# Shaping a minibinder to a DUF302 domain

The binder covers a largely hydrophobic surface of a DUF302 domain-containing protein from Flavobacteriaceae, where several strands are bordered by helices, loops and a few charged side chains.

Target sequence: MERKNPAKKKGMKNQNYTESQHTAFCISQRYGSQPFSEILDNIKGALKRREFDILFELNLKDYLKNHLKDMPSQVILSVCNPETAFSALSKDPQTGIFLPCSVTVKEIEQGNIKVSIEDTGITWSPSKELTQIARKTTETLKGILPEAEQPGMKL

Starting binder, 93 residues: DRDRDRDERDADEEEEGGEEAAALDEILRRVARVLLELFEAIDKNEVNAPTLRRFIRRLKNILEFADDGGDEFDGLKQFVRAQIVKLERLLNN

This is the structural model for those sequences.
């Protein structure tokens, strides 16, 4: 029960909180050589080649354009690798079922596209048994980042 | 007046088809708005415990609203649940 220390040095001003979480949550890369739609298509292709299904896609601009003029393009993909989902369910049937990972593609400004992938080793809060699976998922997701500008490159 | 009766009949037909489409559109709009605000707060390093609690509450309210809407939102519900779990981890760590 003594998980929580009294106040925990509230004087920290949440700096640790904000900086650590942003860095620890996502692995991001920026691209400047192709337009948003090409980066998005390349990312979807890279996900597909790694056997991720796209369970849900939310295109913020297409949905909010009647409320926000000149909104930059931003797409959120919720993706799942069925093999990983099966493995997670086999080890923990109650908690791994509905933690799909997120991949976002966001136009920061014209000619500056940011792709971010979820670090599932952190966001799944894995038990010991799930830690390897979560880290493998992050490793596999990281592989899509080089393909954002060079899709399907194999030797 | 019978305008109320006419409105009720038209509302029923419109409600059956139009209300379902309007409810879906509203749910998606609310999700998109919360996510846009959340991601901007993260990008600007403006996330703190009160802000996280507010985002969690907004997402939970949307999820309850979507549960009333049936199965057709299963992918959206899964996505929103995953976001809530992530934010709760942040708040409790």
């Amino acid at each position: 029960m003594e998980r929580k220390n009294p106040a925990k040095k509230k004087g920290m001003k949440n700096q640790n909180y904000t900086e650590s979480q942003h860095t620890a949550f996502c692995i991001s890369q920026r691209y400047g050589s192709q337009p948003f739609s090409e980066i998005l298509d390349n990312i979807k292709g890279a996900l597909k080649r790694r056997e991720f299904d796209i369970l849900f896609e939310l295109n913020l601009k297409d949905y909010l354009k009647n409320h926000l003029k000149d909104m930059p393009s931003q797409v959120i993909l919720s993706v799942c690798n069925p093999e990983t989902a099966f493995s997670a369910l086999s080890k923990d049937p109650q908690t791994g079922i509905f933690l799909p990972c997120s991949v976002t593609v966001k136009e920061i400004e014209q000619g500056n596209i940011k792709v971010s992938i979820e670090d599932t080793g952190i966001t799944w809060s894995p038990s010991k048994e799930l830690t390897q699976i979560a880290r493998k998922t992050t490793e596999t997701l990281k592989g899509i980042l080089p393909e954002a500008e060079q899709p399907g490159m194999k030797l | 007046d019978r305008d109320r009766d006419r409105d009720e009949r038209d509302a029923d037909e419109e409600e059956e088809g139009g209300e379902e489409a309007a409810a879906l559109d509203e749910i998606l709009r609310r999700v998109a708005r919360v996510l846009l605000e959340l991601f901007e707060a993260i990008d600007k390093n403006e996330v703190n415990a009160p802000t996280l609690r507010r985002f969690i509450r907004r997402l939970k309210n949307i999820l309850e609203f979507a549960d009333d809407g049936g199965d057709e939102f299963d992918g959206l519900k899964q996505f929103v649940r995953a976001q809530i779990v992530k934010l709760e981890r942040l708040l409790n760590n």

Binder helix 1 runs from target Y63 and H67, past L60 and L64, to K106. Helix 3 stretches from target F56 toward E118 and F25. All structures are models, and whether a change strengthens, weakens or maintains binding is calculated, not measured. Each mutant is built on and compared with the reference, the best design so far.

## D to Y at position 43

The mutant comes out behind in the prediction and is dropped. Binder D43, on helix 1, forms a salt bridge with target K106. Tyrosine is bulkier and uncharged, and the mutant cannot be placed reliably on the target, which suggests that the charge pair helps anchor the helix.

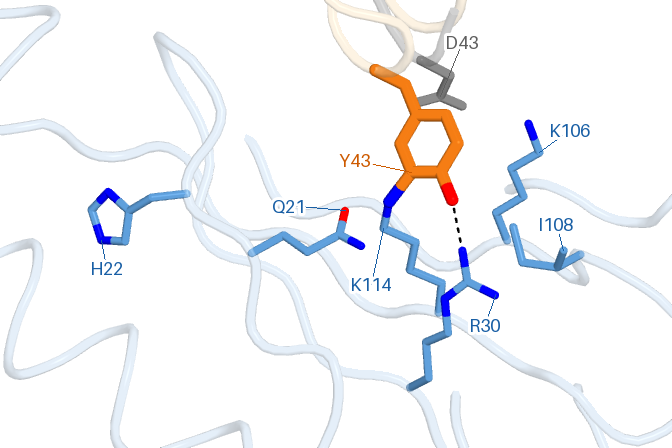
D to Y at position 43 near target K106 and K114, with the old side chain gray, the new one orange and target residues blue. Each close-up shows one of several predicted models, with close polar atoms joined by dashes; some don't hold up in repeat predictions, and the text doesn't count them.

## D to S at position 25, R to N at position 29, N to F at position 45, L to G at position 52

These changes are predicted to be tolerated, and the reference stays. Binder N29 keeps arginine's hydrogen bond to target H67, while S25 gives up a marginal contact with target Y63. In a binder loop, F45 reaches target T23 and A24; position 52 remains off the interface. The binder shifts, and its added contacts bring no net gain.

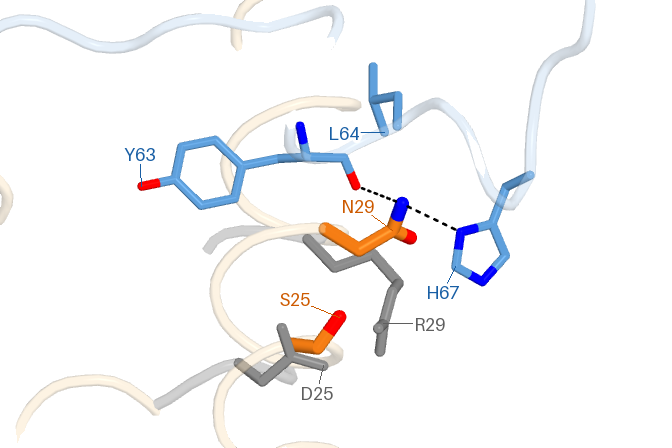
R to N at position 29 and D to S at position 25, near target Y63, L64 and H67.

## D to I at position 43, A to I at position 82, Q to N at position 83, R to Y at position 89

The prediction puts this mutant far behind, so it is discarded. The salt bridge to target K106 is again removed. On helix 3, binder A82 had met target L99, Q83 had grazed S102, and R89 had rested against S125. Without a dependable model of the complex, the loss cannot be divided among the changes.

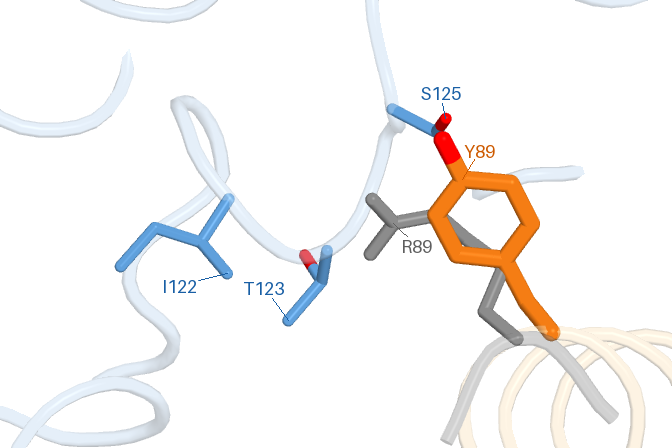
R to Y at position 89, overlaid on the earlier design's pose, near target I122, T123 and S125.

## L to V at position 24, R to Q at position 33

The pair comes out level in the prediction and is not kept. Both lie on helix 1. Position 24 has no lasting target contact, and binder Q33 only brushes target L64 and L68, much as arginine brushed L64. Such peripheral positions seem to allow some freedom.

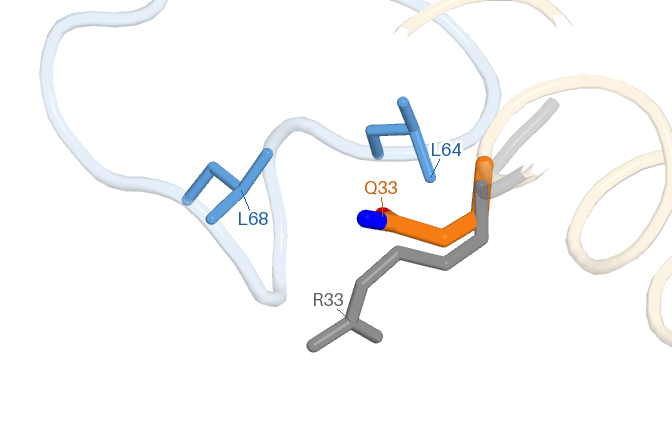
R to Q at position 33, beside target L64 and L68.

## D to E at position 25, F to Y at position 39

Together these are predicted to be advantageous, and the mutant becomes the reference. Binder E25, one carbon longer than aspartate, now lies against target Y63. Binder Y39 retains the ring's contact with target I76 and adds T104, a polar neighbour that may suit its hydroxyl. Helix 3 also gains contacts, including binder R89 with target F98. Either change could account for the gain.

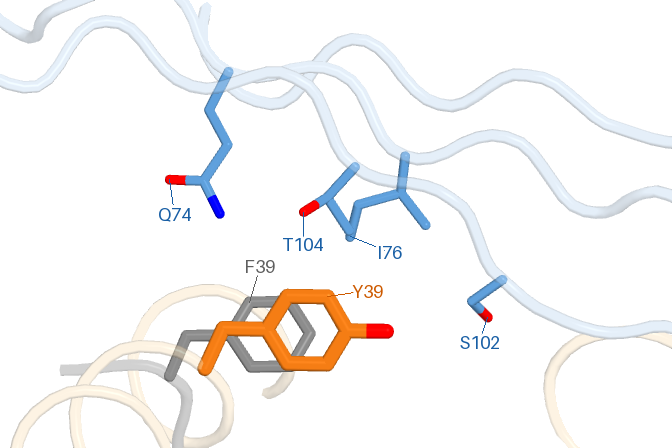
F to Y at position 39, among target Q74, I76, S102 and T104.

## D to V at position 43, L to F at position 76

This combination is predicted to be severely damaging and is set aside. In the reference, binder D43 pairs with both target K106 and K114, which valine cannot do. Binder L76 sits against target F56, where a rigid ring might fit poorly. No reliable complex emerges, and phenylalanine's own effect remains unknown.

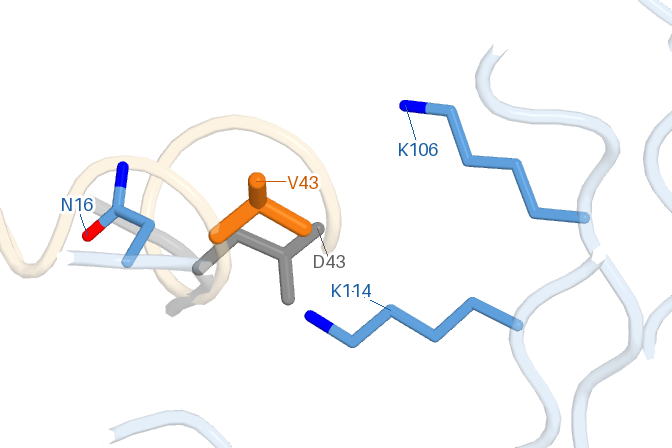
D to V at position 43, near target N16, K106 and K114.

## L to M at position 76

Methionine comes out ahead in the prediction and enters the reference. Like leucine, this helix 3 residue touches target F56, but its flexible, unbranched chain may settle better against the ring. Binder L28 now reaches F56 too, while binder Q78 and A82 gain target P100 and F98, respectively.

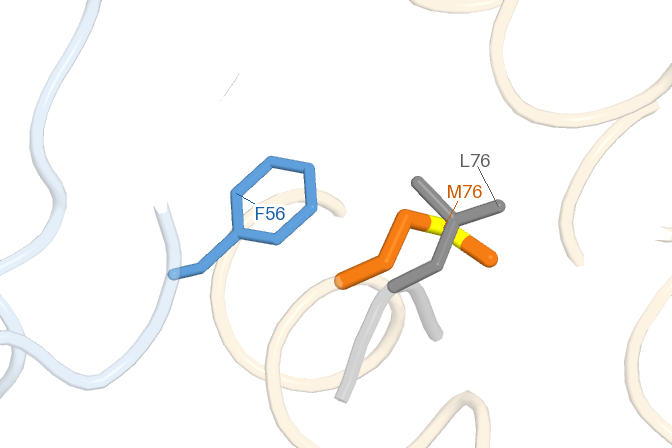
L to M at position 76, beside target F56.

## M to K at position 76

The change is predicted to be damaging, so methionine stays. Lysine still touches target F56, but brings a charge to a hydrophobic patch, a likely cost. Helix 1 also rearranges: binder E25 loses target Y63, L28 loses F56, and A32 trades L60 for Y63.

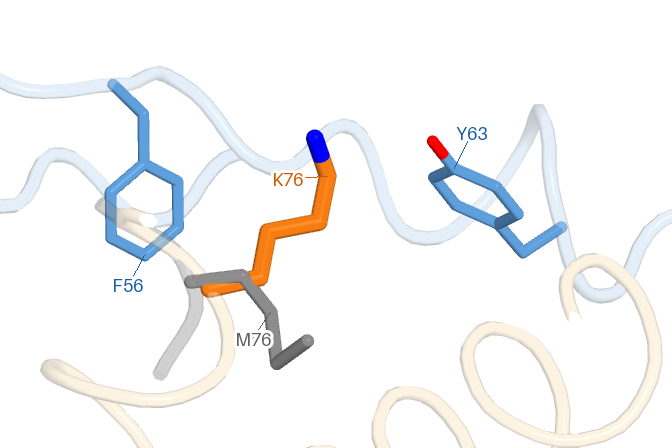
M to K at position 76, near target F56 and Y63.

## R to Q at position 9, Q to R at position 78, V to A at position 85

In the prediction this mutant draws level with the reference, which stands. Position 9 is away from the target. Binder R78 meets target P100 as glutamine did, and the smaller A85 keeps target I97 while adding F98. Binder R89 gains a hydrogen bond to target S125, but A82 exchanges F98 for P100, so the differences may cancel.

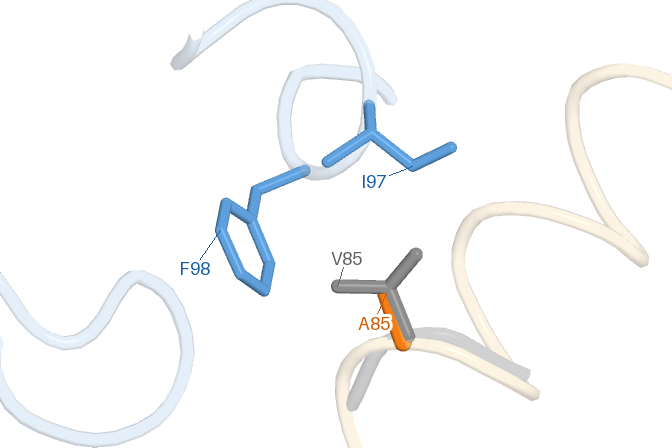
V to A at position 85, facing target I97 and F98.

## L to V at position 36, F to S at position 79, L to Y at position 90

The mutant falls far behind in the prediction and is rejected. Binder L36 spanned target L60, L64 and M71; valine reaches only L60. Binder S79 keeps target F56 and hydrogen-bonds to S78, but loses the ring's contacts with I76 and S102. The D43 bridge to target K106 also disappears. Shrinking two central hydrophobic residues probably outweighs the new contact between binder Y90 and target F25.

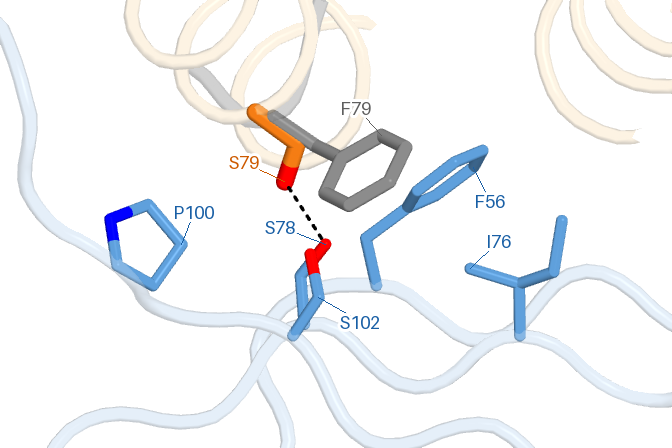
F to S at position 79, among target F56, I76, S78, P100 and S102.

## R to S at position 6, L to Y at position 36, G to M at position 75

These changes are predicted to be advantageous, and all pass into the reference. Binder Y36 holds target L60, L64 and M71 and extends to L68, plausibly filling this hydrophobic patch more fully. M75 only skims target L55 and F56, as glycine did, though methionine generally favors a helix more. Loop position 6 has no steady contact. None of the changes is tested alone.

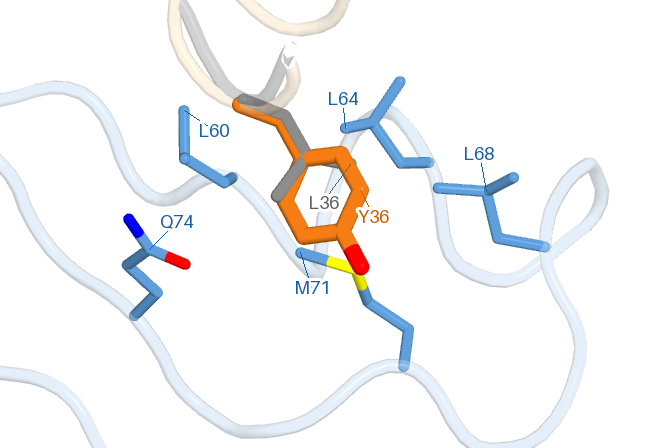
L to Y at position 36, among target L60, L64, L68, M71 and Q74.

## E to D at position 40, D to Y at position 43, F to P at position 79

The set is predicted to be very damaging and goes no further. Shortening binder E40 breaks its salt bridge with target K106. Binder Y43 finds a hydrogen bond to target R30 and a contact with I108, but forfeits both lysine bridges. P79 loses target I76, gains P100 and may distort helix 3. The new contacts apparently cannot offset the losses.

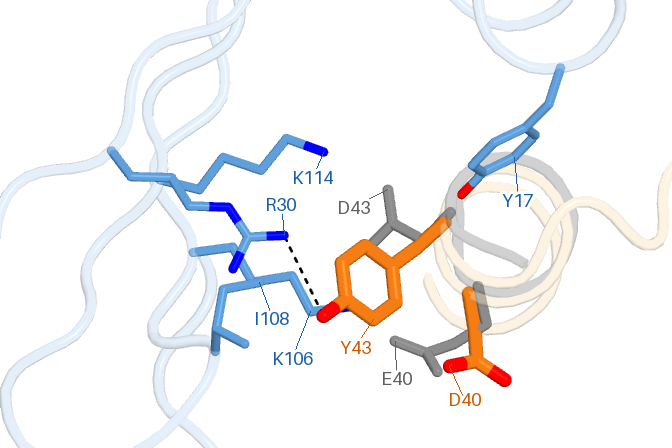
D to Y at position 43 and E to D at position 40, near target R30, K106, I108 and K114.

## R to Q at position 29, K to D at position 86, R to E at position 89, L to H at position 90

This mutant comes out well behind in the prediction, leaving the reference in place. Binder K86 had paired with target E118 and hydrogen-bonded to the backbone of F98 and P100; aspartate instead puts like charges together. Binder E89 loses arginine's hydrogen bond to the target W124 backbone. Q29 keeps its bond to target H67 but leaves Y63, and H90 still meets target F25. The binder shifts, with the charge reversals the likeliest, though unproven, cause.

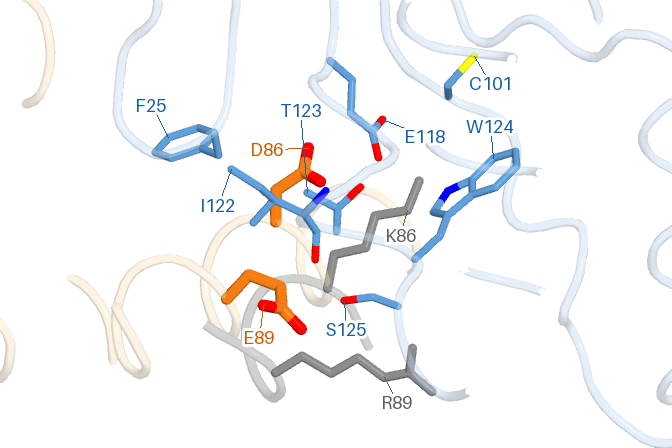
K to D at position 86 and R to E at position 89, near target E118, T123, W124 and S125.

## E to S at position 8, V to L at position 47, N to D at position 48, G to Q at position 69

The changes are predicted to be neutral and are not adopted. All lie in binder loops, without persistent target contacts before or after. Binder R29 loses its hydrogen bond to target H67 at no evident cost, suggesting that this bond is dispensable.

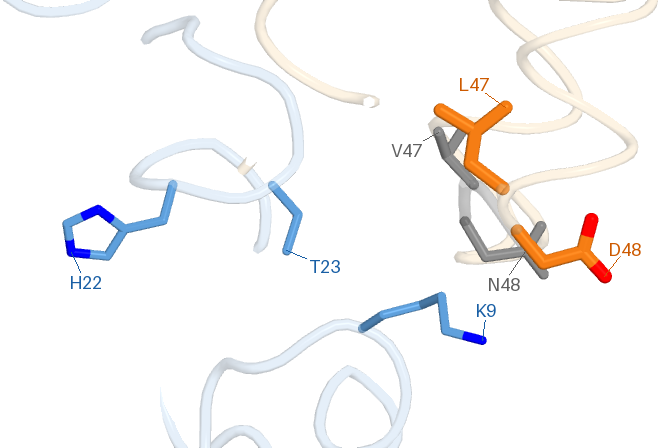
V to L at position 47 and N to D at position 48, with target K9, H22 and T23.

## R to Q at position 9, A to S at position 82, V to A at position 85, L to F at position 90

The mutant comes out ahead in the prediction and replaces the reference. Binder S82 sits against target F98 and P100, which alanine only grazed. A85 preserves contact with target I97 and F98, F90 offers target F25 an aromatic partner, and binder F79 regains target S102. Q9 stays off the interface. Since Q9 and A85 appeared earlier in a neutral mutant, S82 and F90 are the likelier contributors, although neither is isolated.

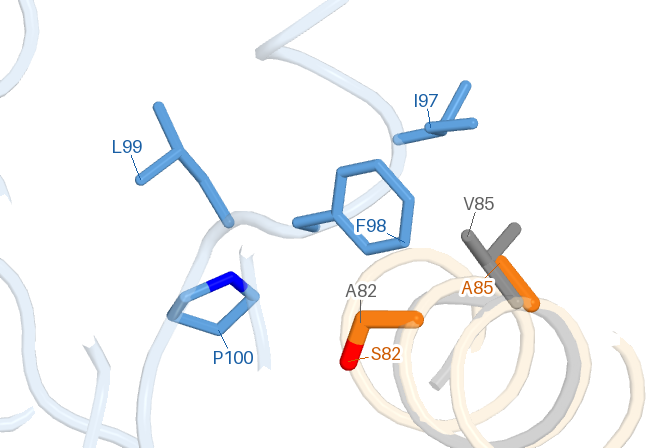
V to A at position 85 and A to S at position 82, along target I97, F98, L99 and P100.

## What the target asks of a binder

This last mutant is the best overall, far ahead of the starting design in the prediction, with a confidently modelled interface.

Final binder: DRDRDSDEQDADEEEEGGEEAAALEEILRRVARVLYELYEAIDKNEVNAPTLRRFIRRLKNILEFADDGGDEFDMMKQFVRSQIAKLERFLNN

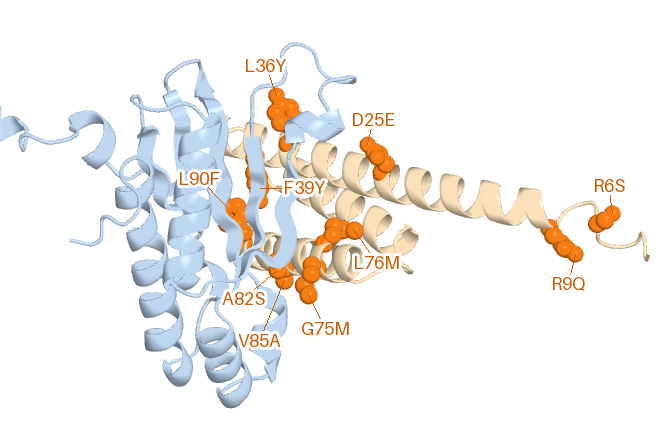
The final complex, with the target pale blue, the binder pale orange and side chains that differ from the start as orange spheres.

On helix 1, the predictions favor a large side chain such as Y36 against target L60, L64, L68 and M71, and an aromatic Y39 over target I76 and T104. Binder E25, L28 and R29 surround target Y63, while acidic E40 and D43 pair with target K106, and D43 also with K114.

On helix 3, they favor flexible, uncharged M76 and aromatic F79 at target F56, small residues at 82 and 85 beside target F98, and F90 at target F25. Positive K86 complements target E118, and R89 bonds to the target backbone.

The predictions argue against removing the acid at binder position 43 or placing lysine at 76. Less certainly, because these changes come in groups, they also disfavor shrinking 36 or 79, putting proline at 79, and making 86 and 89 acidic.